The target is a nuclear transport factor 2 family protein from Leptospira.

Target sequence: MNQNQNLQGNNTQSLEETFKTFIGEIDSRQVESLENRFHDQFLDHVSVSGISEMIVSNKEKYIQSLREGKIGGIPRNIQIKSLDIIENFGIVTANLESNLMQFQTQYSFLWTDGRWKVIHALVAAKKN

Starting minibinder: MSKEEEELIEEIAEILVEDGKKYLKIDASKISPEEKRKAAEEVFEEGEKAGLKDPLNSQDAYFLILIYLAEALKKRKAAQ

Predicted starting complex, target first:
């Protein structure tokens, strides 16, 4: 239980654990757990190699896509490249990989109500 | 063709209809039902070659299907 005390504050340990849990919950479609992971003003911007238009989603659309089985469902390996804390923002830069695609990502989290909530994702996706 | 494979092909065709204009700049209303079906079949075959077992059950699969749809319809447009 001593590790859990470091997971309760605005610090890089809690940010890293939150990020890893968040990606795992998306990849396994744990929608009920994810409802409280997203800030209400969440947006993501996804650029897919070979596709001319950017894909933009808000919280409601993202969660609906998970419920419908249109996203999630394949585990991805996580390679965190950096973790930075700027006041109440936590910034995670990471590469995510599945057997089919690679994702270069930046996720922004806001420390609010005693937890990290994801407020933005910037994603560059390409096939392997 | 199995019933499961038929359903997956129909779901790929629905992605073209729902998202083609928004993400691919393709107006599916101007594509015949036969052409939409053939494009979706081509995408299903590309997915199988790439080892995609359940093409509509992951984020990777959705993005990959968009890539394959763009390629399939670009090829058909060039053949006009």
């Amino acid at each position: 239980m001593n590790q859990n005390q470091n997971l309760q504050g605005n610090n890089t340990q809690s940010l890293e654990e939150t990020f890893k849990t968040f990606i795992g919950e998306i990849d396994s479609r744990q929608v009920e757990s994810l409802e409280n992971r997203f800030h209400d003003q969440f947006l993501d911007h996804v650029s897919v190699s070979g596709i001319s238009e950017m894909i933009v989603s808000n919280k409601e659309k993202y969660i609906q896509s998970l419920r419908e089985g249109k996203i999630g469902g394949i585990p991805r390996n996580i390679q965190i490249k950096s973790l930075d804390i700027i006041e109440n923002f936590g910034i995670v830069t990471a590469n995510l990989e599945s057997n089919l695609m690679q994702f270069q990502t930046q996720y922004s989290f806001l420390w609010t109500d005693g937890r990290w909530k994801v407020i933005h994702a910037l994603v560059a996706a390409k096939k392997n | 063709m199995s019933k499961e494979e038929e359903e997956l092909i129909e779901e790929i065709a629905e992605i073209l209809v729902e998202d083609g204009k928004k993400y691919l700049k393709i107006d599916a209303s101007k594509i015949s039902p036969e052409e939409k079906r053939k494009a979706a079949e081509e995408v299903f075959e590309e997915g199988e070659k790439a080892g995609l077992k359940d093409p509509l059950n992951s984020q990777d699969a959705y993005f990959l299907i968009l890539i394959y749809l763009a390629e399939a319809l670009k090829k058909r447009k060039a053949a006009q």

Every structure and binding outcome here is a prediction from a computed model of the complex, not a measurement.

True or false: Y23W with N57W strengthens predicted binding. False; it is essentially unchanged. These mutations put tryptophans in the binder's first helix and in a loop, but the model cannot place the binder reliably with or without them. The starting design remains the parent.

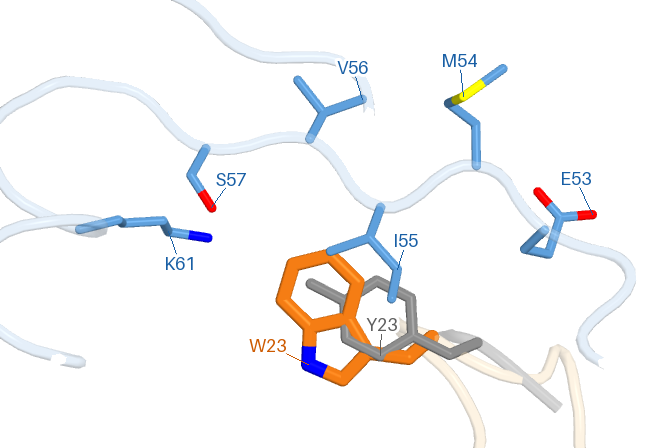
Y23W near target Glu53, Met54, Ile55 and Lys61, with the old side chain in gray, the new one in orange and target residues in blue. Only one of the repeated predictions is pictured each time, with dashes for its possible hydrogen bonds; the description keeps to bonds found in a majority of the models.

On a budget that covers only predicted improvements, does Q59L qualify? It does; modelled binding goes up. The complex now takes a definite shape, with Leu59 in the binder's third helix resting against target Ile71, Ile74, Arg76 and Phe103 and making a backbone-to-backbone hydrogen bond with Gly72. This largely nonpolar patch probably suits leucine better than glutamine's polar amide. The variant becomes the parent.

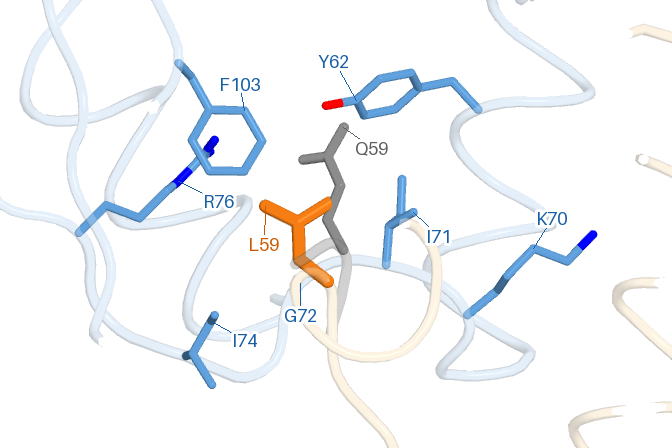
Q59L among target Ile71, Gly72, Ile74, Arg76 and Phe103.

Should I expect L24A to boost binding? No, expect a decline. Leu24 in the binder's first helix touches target Ile51, and with alanine the docking becomes uncertain. A lone methyl group is probably too short to keep that hydrophobic contact. Leu24 stays.

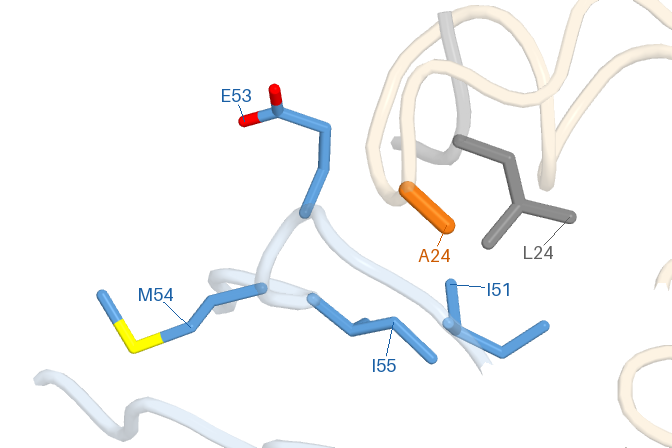
L24A beside target Ile51, Glu53 and Ile55.

Is it true that N57E strengthens predicted binding? No; it gets much weaker. The binder's loop residue Asn57 hydrogen bonds to target Arg29 through both its backbone and its side chain. Glutamate might seem a natural partner for arginine, yet no dependable complex emerges. Its charge may sit poorly near target Glu68, though the contacts don't establish that. The mutation is dropped.

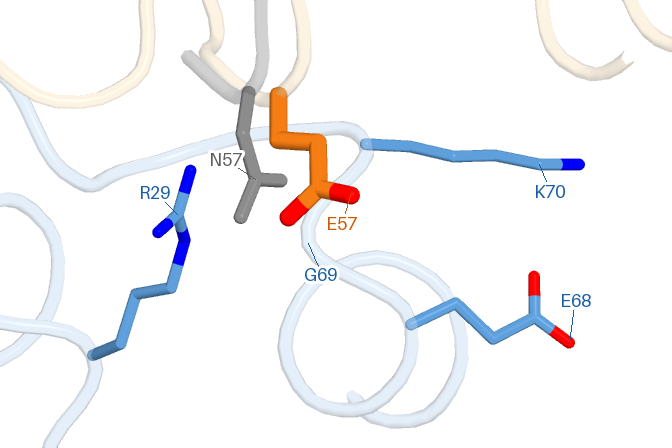
N57E near target Arg29, Glu68, Gly69 and Lys70.

Does Y62L earn a place in the budget? It doesn't; computed binding falls sharply. Tyr62 in the binder's third helix lies against target Lys70, and leucine leaves the binder's placement unresolved. A flat ring may cover lysine's long carbon chain in a way that a branched side chain cannot. The parent is unchanged.

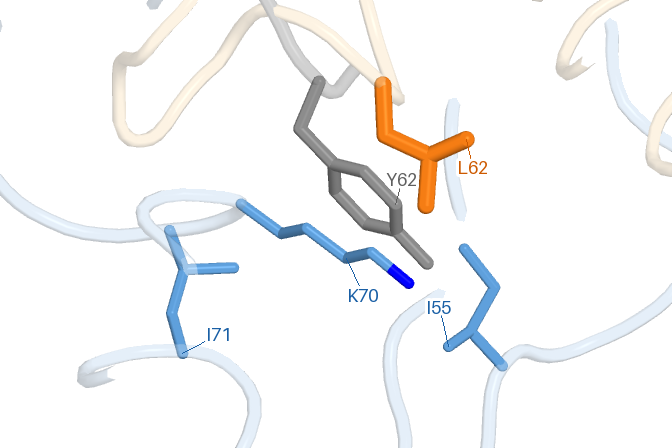
Y62L facing target Ile55, Lys70 and Ile71.

Is a boost likely from S58G? No, the prediction is a decline. The binder's Ser58 only grazes target Arg29, Ile74 and the loop from Gly69 to Gly72, yet with glycine the model no longer settles on a complex. Such light contacts explain little, but glycine may loosen the binder loop leading into Leu59. Serine stays.

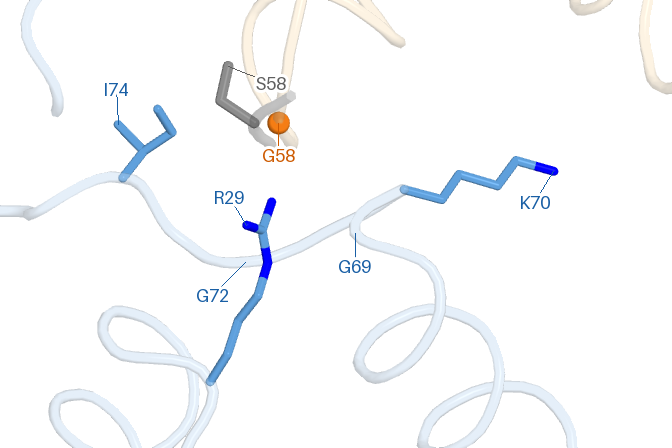
S58G near target Arg29, Gly69, Lys70, Gly72 and Ile74.

True or false: K25Y with L64M tightens the modelled complex. False; predicted binding is far weaker. In the parent, loop residue Lys25 touches target Glu53, while Leu64 in the third helix meets target Leu100, Met101 and Lys127. The variant has no reliable docking. Losing a positive charge near glutamate or reshaping a hydrophobic contact could each be responsible, and neither mutation is kept.

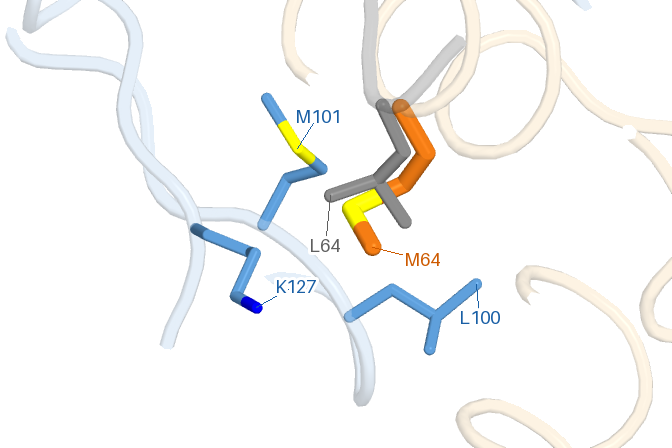
L64M beside target Leu100, Met101 and Lys127.

If only predicted gains get funded, does Y62F qualify? It qualifies; modelled binding rises a great deal. Where the binder's tyrosine touched only target Lys70, phenylalanine also reaches Ile55 and Ile71. Set beside the leucine result, this suggests a site that favors an aromatic ring without a polar hydroxyl.

The rest of the helix adjusts too. Binder Phe63, Ile67 and Tyr68 gain contacts with target Ala125, Met101 and Lys127, respectively, while binder Asp60 and Leu64 leave Met101. An unfavorable close approach between binder Lys22 and target Lys61 also disappears. This variant is the new parent.

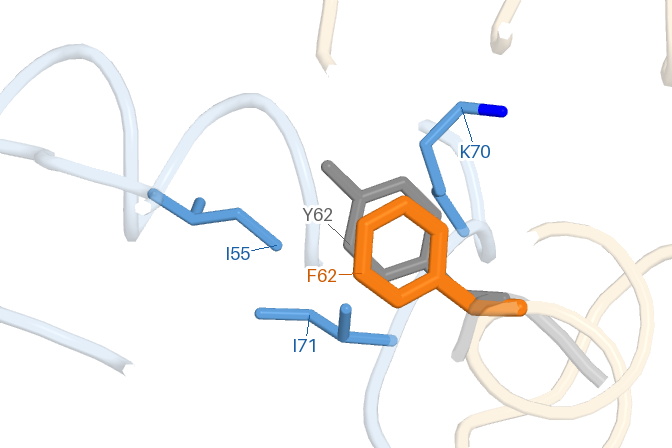
Y62F with target Ile55, Lys70 and Ile71.

Should I expect K21M to help binding? No, expect a steep decline. Neither lysine nor methionine at this position in the binder's first helix makes lasting contact with the target, so the effect is presumably indirect. Binder Phe62 loses target Ile71, binder Asp60 trades Ile74 for Met101, and binder Leu52 gains Ile74 and Asn99. The contacts don't reveal why things shift. Lys21 stays.

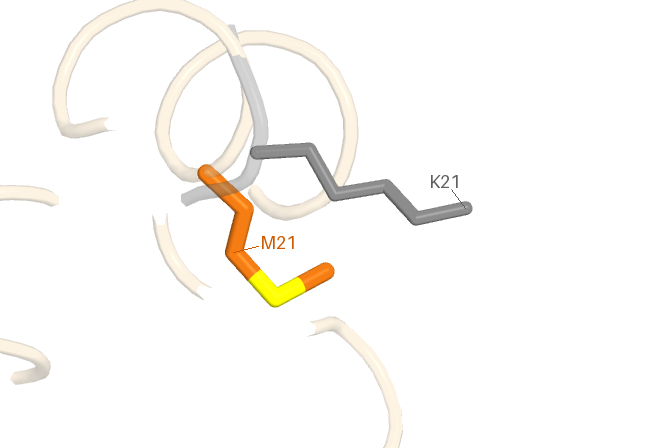
K21M, with no target residue close enough to be drawn.

True or false: K74R improves predicted binding. False; it is about the same. Lys74 in the binder's third helix just brushes target Gly50, and arginine hydrogen bonds to that glycine's backbone. The bond may add little because water competes for it. The parent keeps lysine.

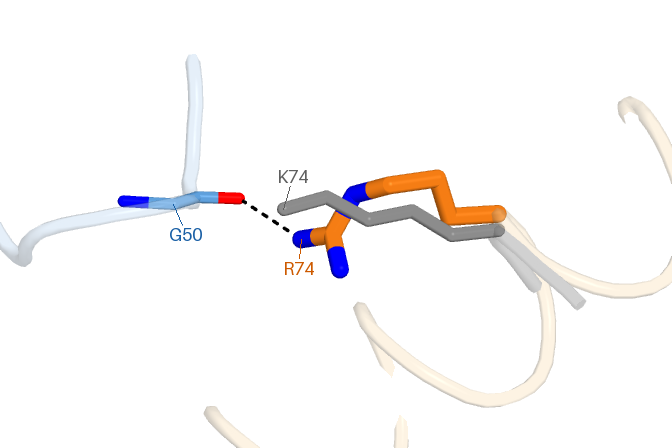
K74R next to target Gly50.

Is E46I with L59I worth a share of the budget? It isn't; computed binding goes down. Glu46 in the binder's second helix forms a salt bridge with target Lys127, which isoleucine cannot replace. Ile59 keeps target Ile71, Phe103 and the backbone bond to Gly72, but touches Ile74 instead of Arg76, and binder Phe62 slips off Ile71. Either mutation could account for the decline, and both are dropped.

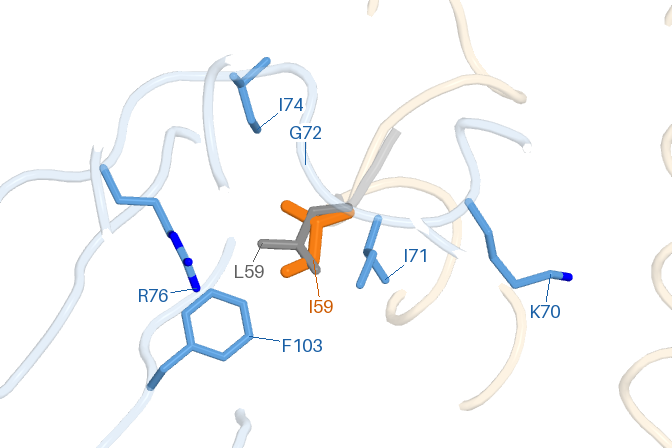
L59I among target Ile71, Gly72, Ile74, Arg76 and Phe103.

Can I expect a boost from Y23E? No, a large drop is predicted. Tyr23 in the binder's first helix leans on target Ile55, whereas glutamate forms salt bridges with target Lys61 and Lys70. Meanwhile, binder Lys22 ends up near the like charge of Lys70, and binder Tyr68 loses target Lys127. The new charge pairs apparently cannot make up for the lost hydrophobic contact and these shifts. Tyr23 stays.

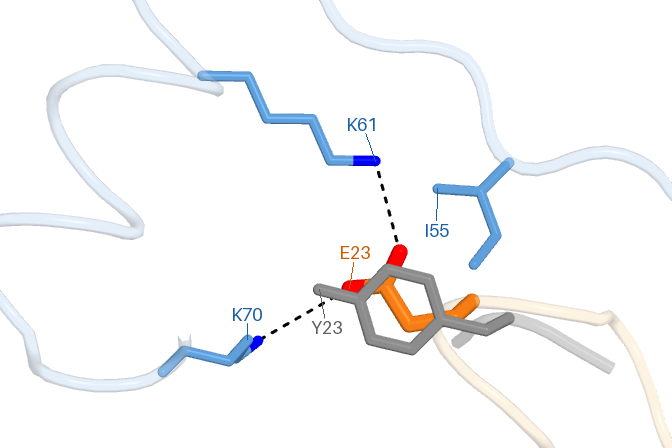
Y23E near target Ile55, Lys61 and Lys70.

True or false: N57Y with I65K strengthens predicted binding. True, it improves. The binder's Tyr57 keeps the backbone hydrogen bond to target Arg29 and adds contact with Gly69, where the absence of a side chain may leave room for a ring. Position 65 in the third helix has no persistent target contact as either residue. Nearby, binder Ile67 reaches target Lys127, and binder Tyr68 switches from resting against that lysine to hydrogen bonding with it. Neither mutation can take the credit alone, and both pass into the new parent.

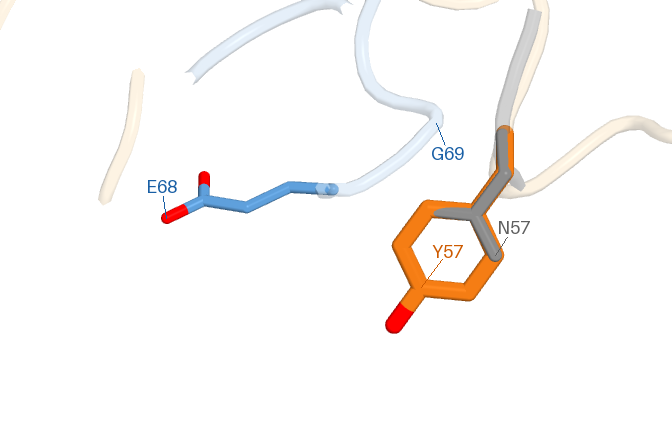
N57Y beside target Glu68 and Gly69.

With money only for predicted improvements, does F63V with L64I qualify? It doesn't; modelled binding plunges. Phe63 in the binder's third helix spans target Val46, Val48, Met101, Phe103 and Ala125, and its neighbor Leu64 touches Lys127. With the pair mutated, the model cannot dock the binder convincingly. Valine probably underfills this hydrophobic patch, and both replacements branch close to the backbone, which helices tend to disfavor. Their effects can't be separated, and the parent stands.

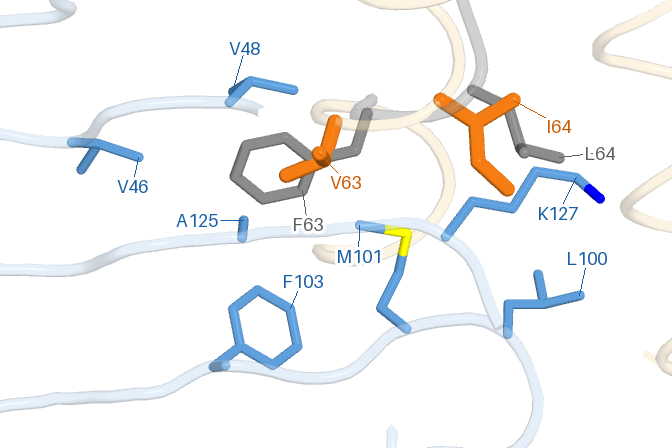
F63V and L64I against target Val46, Val48, Met101, Phe103, Ala125 and Lys127.

Should I expect L24Y to boost binding? No, expect a marked decline. Tyrosine keeps leucine's contact with target Ile51 and adds Glu53 and Ile55, but its binder neighbors lose out: Tyr23 leaves target Lys70, and Lys25 leaves Glu53. Binder Ala50 also loses its backbone hydrogen bond to target Asn99. Since alanine fared poorly here too, a medium-sized hydrophobic side chain seems the best fit. Leu24 stays.

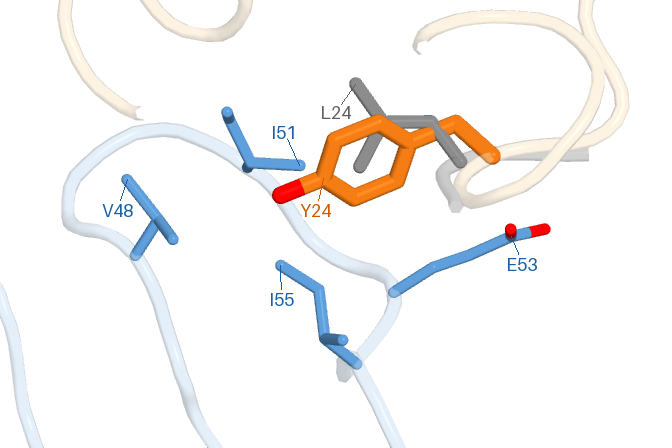
L24Y near target Val48, Ile51, Glu53 and Ile55.

Is it true that D19N strengthens predicted binding? No; it becomes much weaker. Asp19 in the binder's first helix forms a salt bridge with target Lys70, while the similarly sized but neutral asparagine holds no target contact. Binder Tyr23 and Phe62 also lose Lys70, although binder Tyr57 picks it up. The charge may hold that lysine where the first two rings can lie against it. The mutation is dropped.

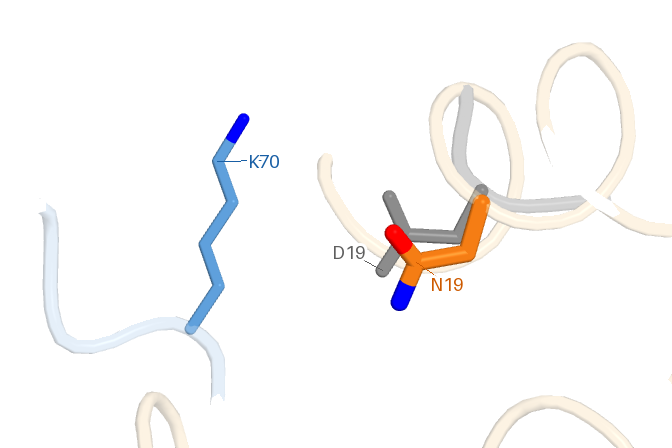
D19N facing target Lys70.

Does E46D make the cut on a gains-only budget? It doesn't; computed binding is flat. The shorter acid in the binder's second helix preserves the salt bridge with target Lys127, while binder Tyr68 takes over from Ile67 in resting against that lysine. Either length appears to serve, and the parent keeps glutamate.

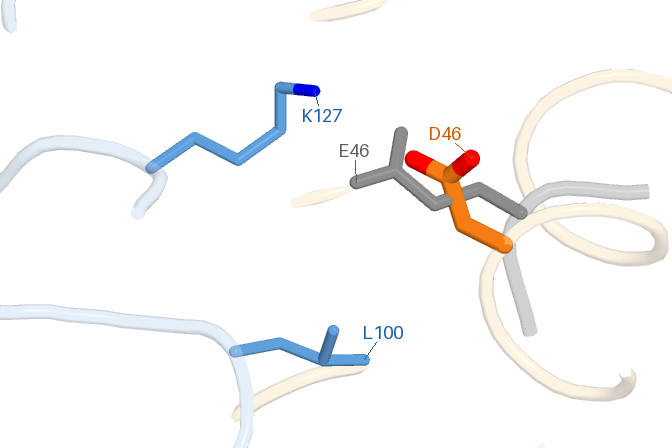
E46D near target Leu100 and Lys127.

Is I67M likely to boost binding? No, the models point to a decline. At this position in the binder's third helix, both residues touch target Val48, Met101 and Lys127, so the contacts don't explain the result. The more flexible methionine may fit less snugly. Ile67 stays.

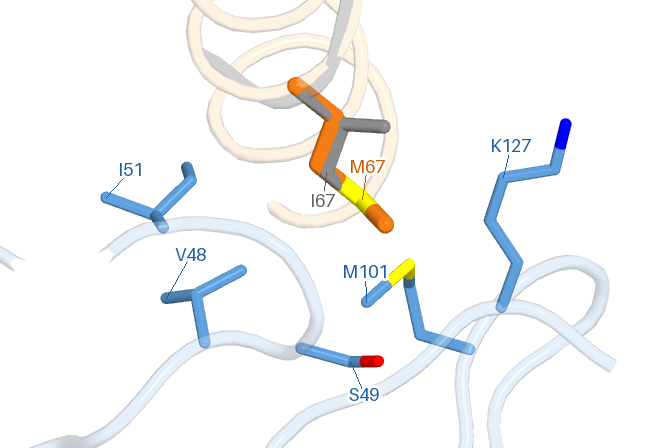
I67M among target Val48, Met101 and Lys127.

True or false: L59Q improves predicted binding. False; it gets weaker. The binder's original glutamine keeps target Ile71, Phe103 and the backbone bond to Gly72 but loses Arg76, while binder Asp60 gains target Met101. The decline mirrors the earlier gain from Q59L and supports the idea that this patch prefers a nonpolar side chain. Leu59 stays.

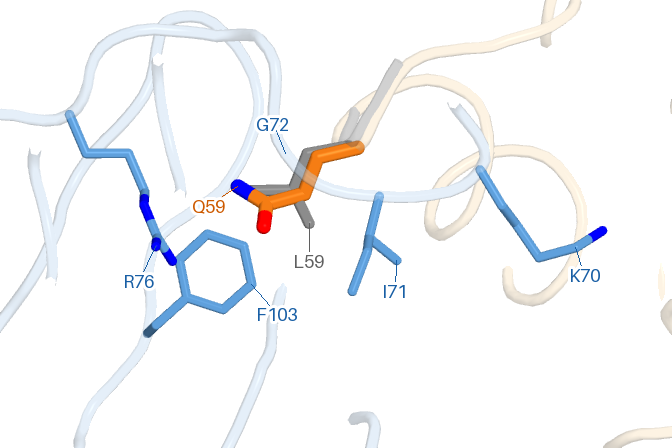
L59Q beside target Ile71, Gly72, Arg76 and Phe103.

The best design overall carries N57Y, Q59L, Y62F and I65K. It is predicted to bind far better than the starting design, and its interface is modelled with confidence.

Final minibinder: MSKEEEELIEEIAEILVEDGKKYLKIDASKISPEEKRKAAEEVFEEGEKAGLKDPLYSLDAFFLKLIYLAEALKKRKAAQ

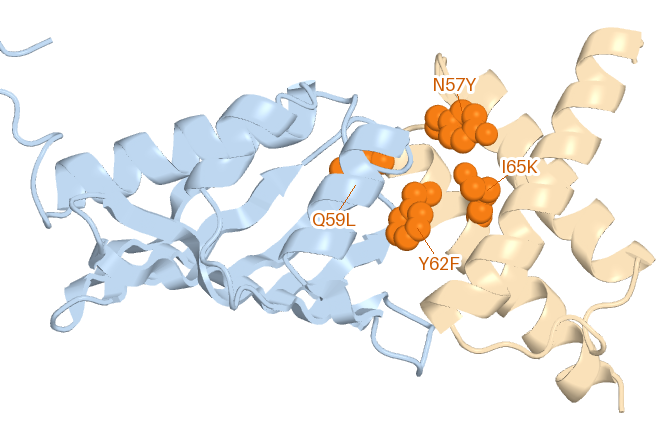
The final complex, with the target in pale blue, the binder in pale orange and the side chains that differ from the start as orange spheres.

The predictions favor a hydrophobic face on the binder's third helix. That means leucine at 59 against target Ile71, Arg76 and Phe103, phenylalanine at 62 against Ile55, Lys70 and Ile71, and isoleucine at 67 against Val48 and Met101. Binder Phe63 covers the broad patch between them, though it is only tested alongside Leu64. The first helix extends this face with Tyr23 on target Ile55 and a medium-sized Leu24 on Ile51.

Around that core, the models favor an acid at binder position 19 for target Lys70, and accept either acid at 46 for Lys127. In the loop, they favor keeping Ser58 and, at least together with Lys65, placing tyrosine at 57 against target Gly69.

The changes they disfavor are a polar side chain at 59, a hydroxyl or a missing ring at 62, shrinking or enlarging Leu24, glutamate at 23 or 57, and methionine at 21 or 67. An extra salt bridge or hydrogen bond does not by itself improve predicted binding, especially when it comes at the expense of hydrophobic contact.